Q: A binder here must pair with strand backbone, cover greasy side chains, and satisfy nearby lysines, all at one site. The target is the cytochrome P460 domain-containing protein from Bacteroidota, and the binder is a 72-residue minibinder.
Target sequence: MQTADHDAQITASLNGVAYSSDYKNWKIISITDKYDGGSMRVVYANDIMVKAIKSGTIPFPDGAKIVKAVWGKQKPDAEGIVRPGNFQNVQFMVKDGKKYQQTEGWGFAKFDGFGLKAYGKTSLFDRTCINCHRLLVPENDFVFNIPTKNK
Starting binder sequence: MQLTIYEIDDDTYELDVRERKNEEKRIKSLLSFLLSSLKNKNSEIKVKIRNRDKDKSYTVKIDGENGKWKIV

Folding the sequences together gives this model.
Amino acid sequence: MQTADHDAQITASLNGVAYSSDYKNWKIISITDKYDGGSMRVVYANDIMVKAIKSGTIPFPDGAKIVKAVWGKQKPDAEGIVRPGNFQNVQFMVKDGKKYQQTEGWGFAKFDGFGLKAYGKTSLFDRTCINCHRLLVPENDFVFNIPTKNK
Amino acid sequence: MQLTIYEIDDDTYELDVRERKNEEKRIKSLLSFLLSSLKNKNSEIKVKIRNRDKDKSYTVKIDGENGKWKIV
Repeated sequence: MQTADHDAQITASLNGVAYSSDYKNWKIISITDKYDGGSMRVVYANDIMVKAIKSGTIPFPDGAKIVKAVWGKQKPDAEGIVRPGNFQNVQFMVKDGKKYQQTEGWGFAKFDGFGLKAYGKTSLFDRTCINCHRLLVPENDFVFNIPTKNK
Repeated sequence: MQLTIYEIDDDTYELDVRERKNEEKRIKSLLSFLLSSLKNKNSEIKVKIRNRDKDKSYTVKIDGENGKWKIV
């Protein structure tokens, strides 16, 4: 049983971002419990992204990748502890300045549910992704969840 | 509640909290989630917990192998 063989069977996003489970080996840079919402989230960064974060490099270099995995929530156990529930989706941002000029150098993808179904019906699906990121986090090269050093 | 990497090289995270009902359970839930998400559990993890309402902080050390926590 090969993880790479499973990954290859997942249909890539329309902009060419392929699913890879390798992110599960990467550094965790953020964990969020949306207490008032219904999700728990983990954000991973590959080595290129980690090095750029450490050095404060903006914009992020080609090859930088950040991945957010999203889970629902279980009901609290008898001690009130909340654990992740059903897997909801995983979202990728892959930096390639030449390939993704139309989306600020970022290839966006979202893979939904157990089947990891690639989100998007047209080749322009990622315009909604970048429009939101451009509005909310232009100062961090359009990336959420980056540690904001007040130093 | 969001736990964010603070020192990448030594697995130190920071967590801002408030004086709210059940905040200790929220902290425990988030730390449990962190532990369950880590691929390699042979390292020590530190979490700096900052109480923004009381302007106080403390550090929790977590043994990644057995998941036991202690305040330092």
How does the parent sequence approach that problem?

A: Its first strand runs along the target's I28–K34 strand, with M1, L3 and I5 forming backbone hydrogen bonds there. Its first helix lays F33 over a mostly greasy patch: the target's I31, M40, R41, V42, W71 and P84. D9 and D11 answer the target's K54 and K27. Both the structures and the outcomes discussed here are computed, not measured, so experiments could disagree, and whether any variant really binds is unknown.

Q: Take the first variant, S29T+F33W, with both mutations on the helix. Does a larger aromatic ring suit position 33?

A: The variant is predicted to strongly destabilize the complex, so the parent sequence stays. T29 keeps S29's side-chain hydrogen bond to the backbone of the target's V82. W33 gains a similar bond to V82 but no longer packs on the target's R41, V42 and W71, reaching K73 and R83 instead. The bulkier ring may fit the greasy patch less well, though the pair doesn't isolate it.

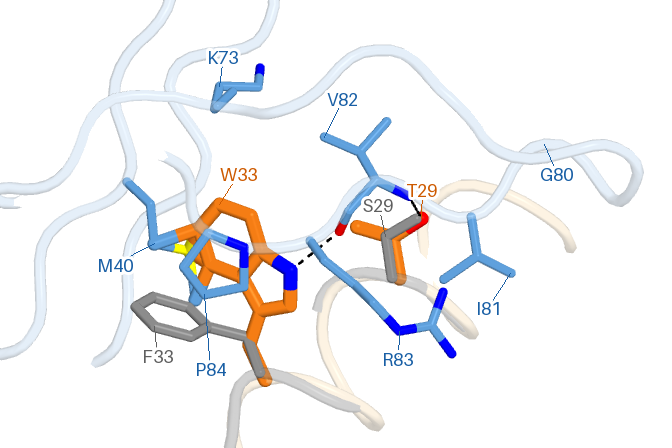
Close-up of F33W and S29T, old side chains gray and new ones orange, with the target's M40, K73, G80, I81, V82, R83 and P84 in blue. In every panel, a dashed line is a polar contact in that particular model; a bond that most other predictions lack is treated as absent in the text.

Q: Next is Q2R+Y13I+R26A, which touches both strands and the helix. What happens?

A: This variant, too, is predicted to strongly destabilize the complex, and it is dropped. In the parent sequence, Q2 hydrogen-bonds to the target's T32, Y13 to the backbone of I28, and R26 packs on Y35. The variant has no reliably predicted placement, so its new contacts can't be read. Isoleucine cannot replace the tyrosine's side-chain hydrogen bond, which may contribute.

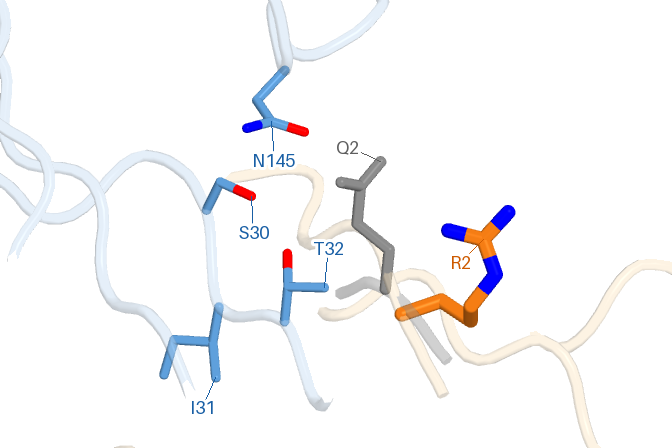
Close-up of Q2R with the target's S30, I31, T32 and N145.

Q: What about Q2S+I5F+D9Q, all on the first strand?

A: It is predicted to destabilize the complex, plainly but less severely, and the parent sequence is kept. S2 packs on the target's T32 without Q2's hydrogen bond. F5 packs on I29 and P147, but I5's backbone pairing with I29 is gone. Q9 has no lasting contact where D9 had a salt bridge with the target's K54; losing that negative charge is a likely cost, though one of three changes.

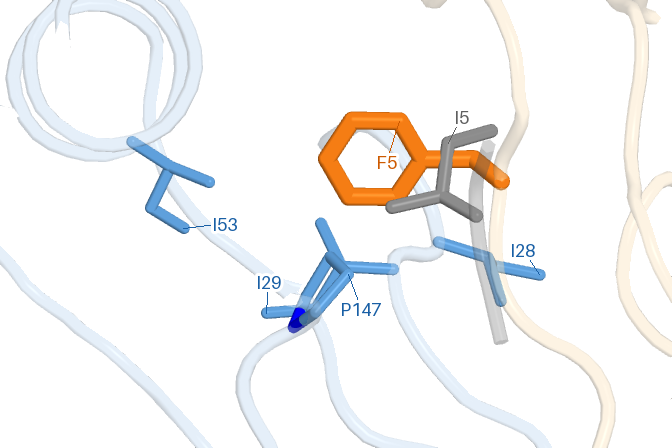
Close-up of I5F with the target's I28, I29, I53 and P147.

Q: And L3Y+Y13F+L38V, spread over two strands and the helix?

A: The complex is predicted to be strongly destabilized, so nothing carries forward. L3's backbone bonds to the target's S30 and I31 give way to one between Y3 and D33. F13 and V38 only graze I28, which Y13 and L38 both packed on, although binder E7 now packs there. Phenylalanine lacks the hydroxyl for Y13's hydrogen bond, and valine is smaller than leucine; either could weaken this edge.

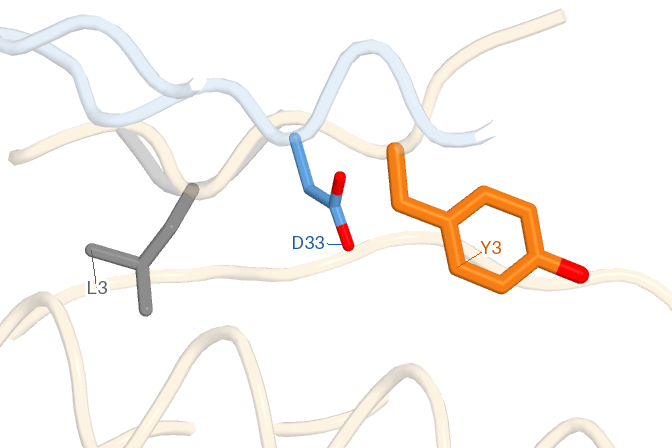
Close-up of L3Y with the target's D33, the old binder laid onto the new pose.

Q: Consider L15I+S37I, one mutation on the second strand and one on the helix. Does more grease at 37 help?

A: No: the variant is predicted to destabilize the complex, and the parent sequence stands. Position 15 has no lasting target contact before or after. S37 makes only slight contact with the target's I28, I31, V42 and Y44, whereas I37 packs on V42. That looks like a gain, so the contacts don't explain the result.

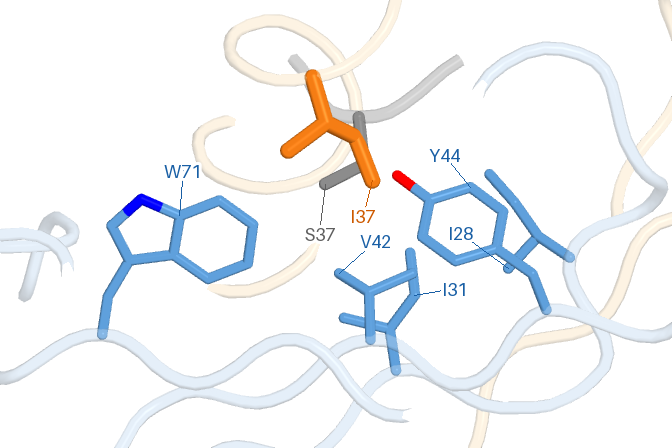
Close-up of S37I with the target's I28, I31, V42, Y44 and W71.

Q: Does valine do any better there, in I5V+S37V?

A: This variant is also predicted to destabilize the complex and is set aside. V5 keeps both the backbone pairing and the packing that I5 had with the target's I29. V37 now packs on I28 and V42. Again the listed contacts hold or grow while the prediction worsens, and they offer no clear reason.

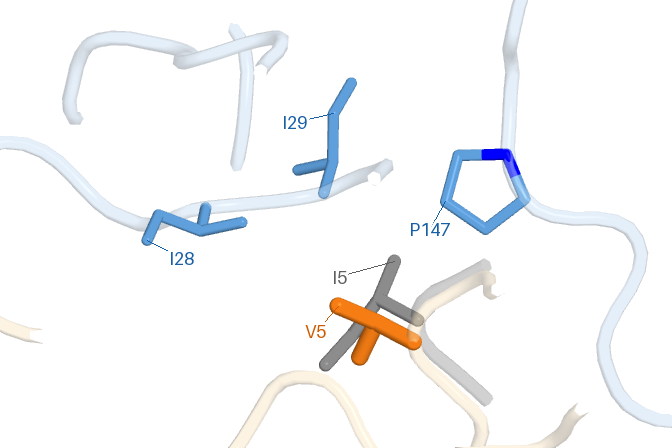
Close-up of I5V with the target's I28, I29 and P147.

Q: Now L3M+E7Q, both on the first strand. What does this pair do?

A: It is predicted to stabilize the complex, and it becomes the new parent sequence. L3 paired with the target's S30 and I31; M3 pairs with D33 and packs on Y35. Q7, replacing an E7 without lasting contact, pairs with I29 through its backbone and packs on it. I5 now pairs with I31 rather than I29, so the strand has slid along the target. D10 also gains a salt bridge with K54. Removing E7's charge may help it settle against I29, but the two mutations aren't separated.

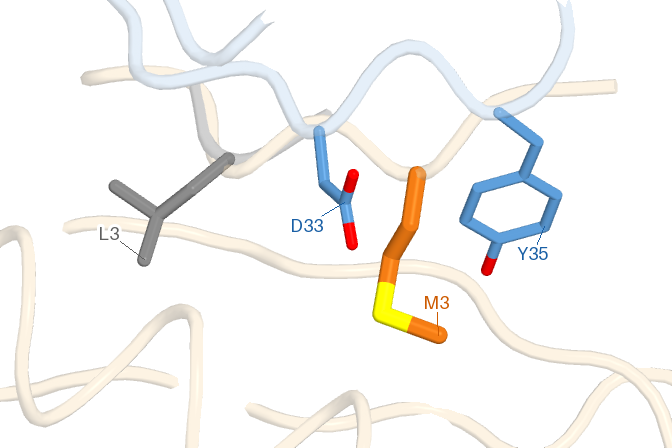
Close-up of L3M with the target's D33 and Y35, the old binder laid onto the new pose.

Q: From that parent, try I5E+D10N+K28R: strand, loop and helix.

A: The prediction is strong destabilization, so the new parent sequence remains. I5's backbone pairing with the target's I31 disappears, and E5 merely grazes K149. N10 trades D10's salt bridge with K54 for a backbone hydrogen bond to K27. R28 keeps K28's packing on I81 and adds a salt bridge with E79. The binder shifts: M1 loses Y35 and Q2 loses T32, while I8 packs on K27, I53 and K54. Putting a charge at greasy position 5 may disfavor the original placement.

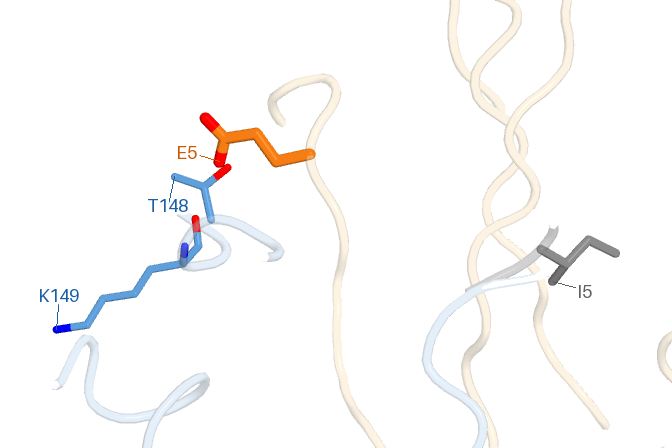
Close-up of I5E with the target's T148 and K149, the old binder laid onto the new pose.

Q: How about a gentler swap, I5L+L30I, on the strand and helix?

A: It is predicted to leave the complex's stability about unchanged, and the parent sequence is retained. L5 keeps the backbone pairing with the target's I31. I30 packs on I31 but not on T32 and D33, as L30 did. Elsewhere T4's packing on T32, D9's salt bridge with K54 and Y13's hydrogen bond to I28's backbone drop out. Those losses would suggest a penalty, so the neutral result is unexplained.

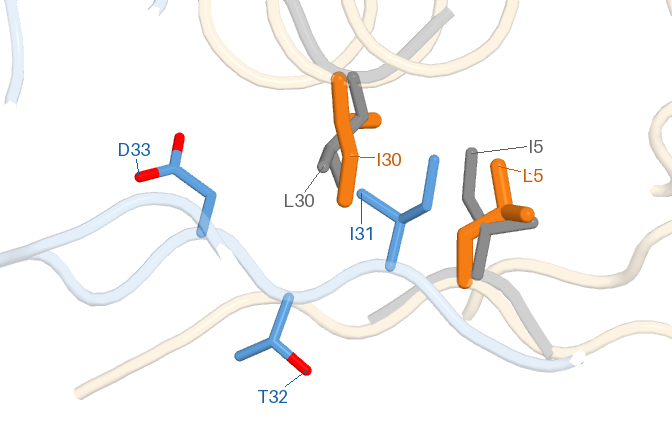
Close-up of L30I and I5L with the target's I31, T32 and D33.

Q: What if proline enters the strand, as in M3H+I5P+D10N?

A: The variant is predicted to strongly destabilize the complex and is not adopted. H3 loses M3's pairing with the target's D33 and packing on Y35. P5 loses the pairing with I31, grazing I53 and G56, and N10 swaps the salt bridge with K54 for a faint touch on K27. The binder shifts, with M1 losing Y35 and Q2 losing T32; E14 pairs with I31 instead, Y6 packs on T148 and I8 on I53. Proline has no backbone N–H, which likely hurts strand pairing.

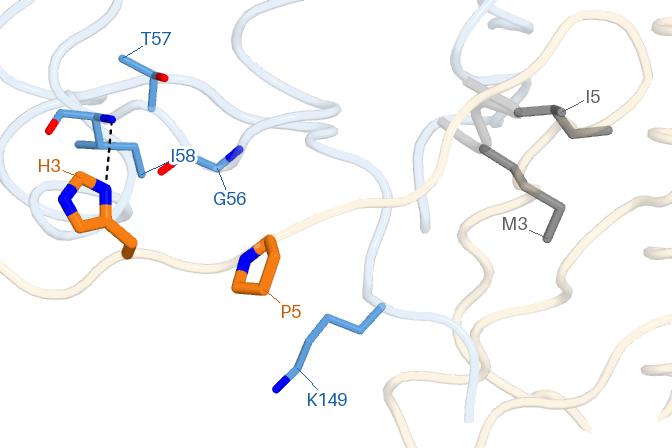
Close-up of M3H and I5P with the target's G56, T57, I58 and K149, the old binder laid onto the new pose.

Q: Then M1W+T4V+R26M, at the strand's start and on the helix?

A: Strong destabilization is predicted, and the parent sequence holds. M1's backbone bonds to the target's Y35 and D36 vanish, leaving W1 a weak touch on D33 and Y35. V4 still packs on T32 but cannot make T4's side-chain hydrogen bond. M26 loses R26's packing on Y35; Y6 loses N145, and D9 loses its salt bridge with K54. The missing hydroxyl at position 4 is one plausible cost among several.

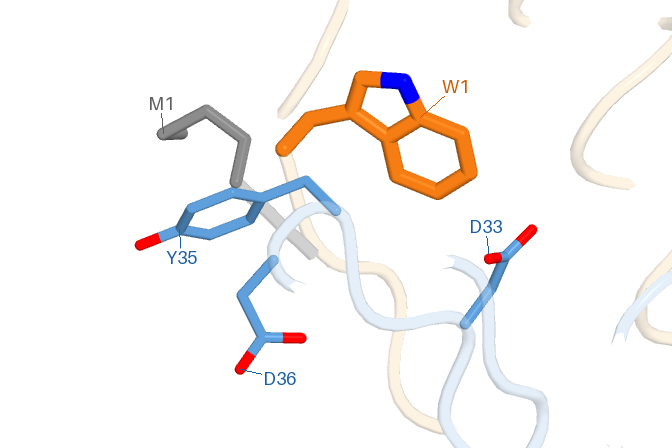
Close-up of M1W with the target's D33, Y35 and D36.

Q: Y6F+S29A removes a hydroxyl from the strand and another from the helix. Are they needed?

A: The pair is predicted to destabilize the complex, so both hydroxyls stay in the parent sequence. F6 keeps all of Y6's packing, on the target's S30, N145, I146 and P147. A29 still packs on V82 but loses the hydrogen bond to its backbone. That loss is the likelier reason, though the mutations are not tested apart.

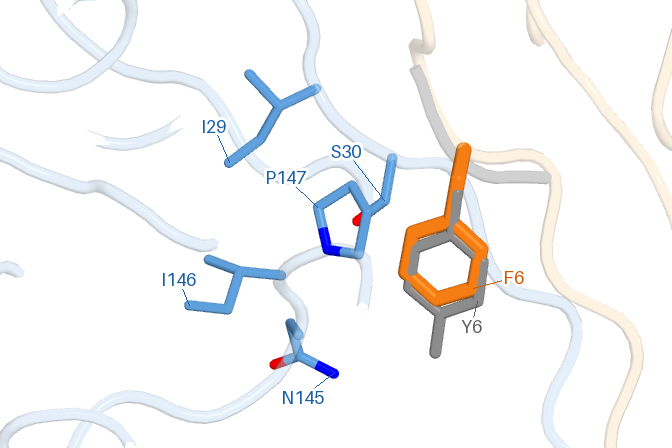
Close-up of Y6F with the target's I29, S30, N145, I146 and P147.

Q: What does K25M+F33A+S37P do along the helix?

A: It is predicted to strongly destabilize the complex, leaving the parent sequence in place. K25 had packed on the target's G80, F33 on the patch from I31 to P84, and S37 had slight contacts nearby. No dependable placement is predicted for the variant, so no new contacts can be compared. Alanine is far too small to cover what phenylalanine covers, a probable part of the problem.

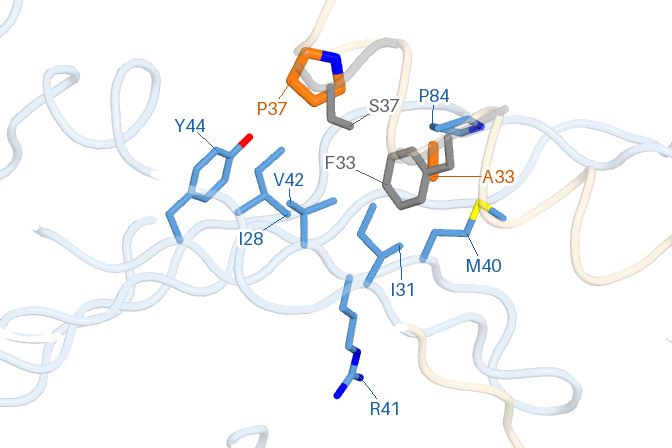
Close-up of F33A and S37P with the target's I28, I31, M40, R41, V42, Y44 and P84.

Q: And Q2S+I5W+F33D, with two on the strand and one on the helix?

A: This is another predicted strong destabilization, and it isn't kept. Q2 had packed on the target's T32 and K34, I5 had paired with I31, and F33 had covered the greasy patch. The variant's placement is too uncertain to read. A charged aspartate is a poor match for that patch, which may contribute.

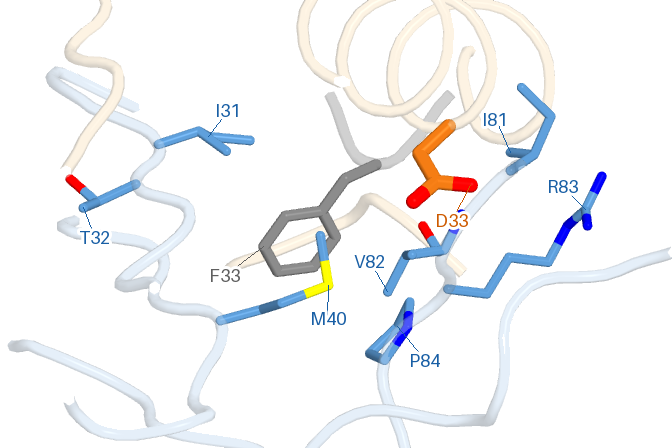
Close-up of F33D with the target's I31, T32, M40, I81, V82, R83 and P84, the variant laid onto the earlier design's pose.

Q: S29T returns in S29T+S32Y+K41R, with two mutations on the helix and one in the loop after it. What now?

A: The variant is predicted to stabilize the complex and becomes the parent sequence. T29 preserves S29's hydrogen bond to the backbone of the target's V82 and its packing there. Y32 packs on I81, where S32 had only brushed R83. R41, replacing a lysine without lasting contact, hydrogen-bonds to the backbone of K24 and W26. K25 loses G80. The larger Y32 and the bonding R41 plausibly help, but their shares are unknown.

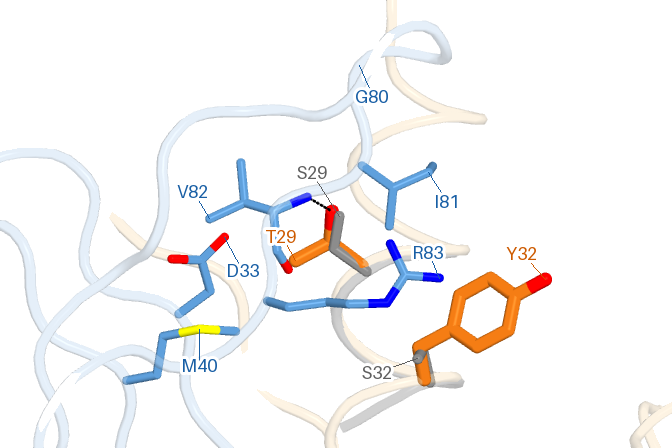
Close-up of S29T and S32Y with the target's D33, M40, G80, I81, V82 and R83.

Q: Does tryptophan at 33 fare differently in this parent, as Q2E+T4E+F33W?

A: The complex is predicted to be strongly destabilized, so the parent sequence is unchanged. E2 keeps Q2's packing on the target's T32 and K34. E4 packs on T32 without T4's hydrogen bond. W33 keeps most of the patch, loses R41 and gains a hydrogen bond to V82's backbone. K25 regains G80 and Y32 adds R83, but Y6 loses I146 and L30 loses T32. The lost bond at position 4 may matter.

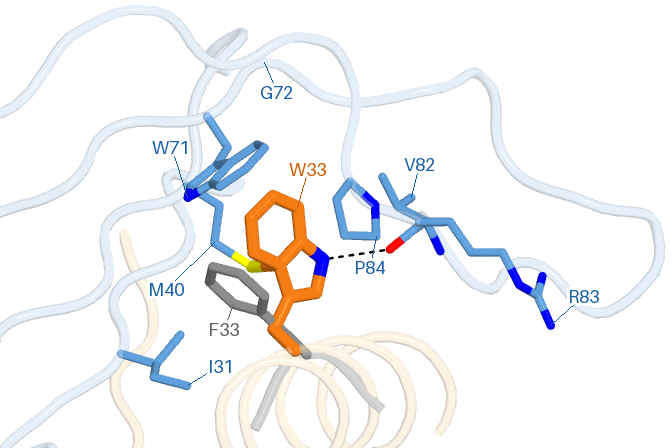
Close-up of F33W with the target's I31, M40, W71, G72, V82, R83 and P84.

Q: Q2E+F33W leaves T4 alone. Does that change the picture?

A: It is still predicted to destabilize the complex, though less severely, and the parent sequence remains. The two variants differ only at position 4, so T4E appears to add a cost of its own. E2 gains a salt bridge with the target's K34. W33 bonds to V82's backbone and touches D33 and K73, but loses R41, V42 and W71. M3 packs on Y35, I5 on I31 and Y32 on R83. Poorer coverage of the patch by the larger ring may outweigh these gains.

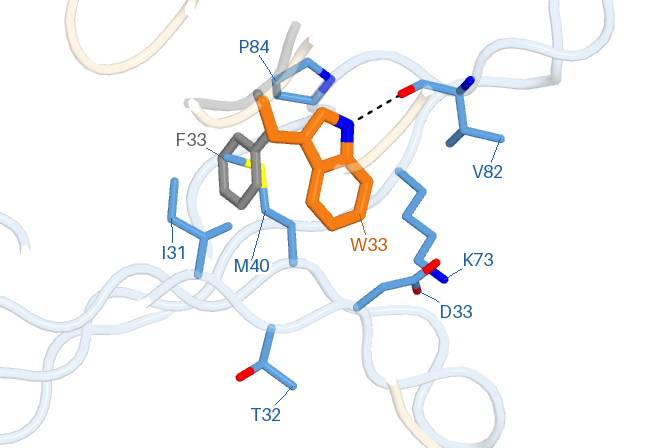
Close-up of F33W with the target's I31, T32, D33, M40, K73, V82 and P84.

Q: Which sequence is best overall, and what does this target want from a binder?

A: The best is the parent sequence carrying L3M+E7Q+S29T+S32Y+K41R, predicted to strongly stabilize the complex relative to the start.
Final binder sequence: MQMTIYQIDDDTYELDVRERKNEEKRIKTLLYFLLSSLKNRNSEIKVKIRNRDKDKSYTVKIDGENGKWKIV

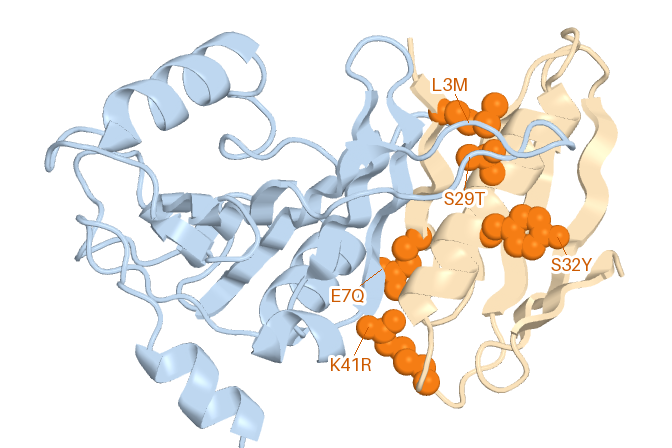
The whole final complex, target pale blue and binder pale orange, with side chains that differ from the start as orange spheres.

Q: What should a designer carry away?

A: The predictions favor a first strand whose backbone pairs with the target from I29 to Y35, through M1, M3, I5 and Q7. Position 5 wants a greasy, strand-friendly residue: leucine is tolerated alongside L30I, while variants with glutamate, proline, phenylalanine, tryptophan or valine all do worse, always in combinations. T4 should keep its hydrogen bond to T32. Position 33 favors phenylalanine over the patch; every variant with tryptophan, alanine or aspartate there loses, though never tested alone. Position 29 wants a small hydroxyl side chain for V82's backbone, and Y32 and R41 extend the contact. D9 and D10 suit K54's positive charge. Avoid assuming that added contacts mean added stability: greasier residues at 37 and a new salt bridge from E2 both appear in losing variants.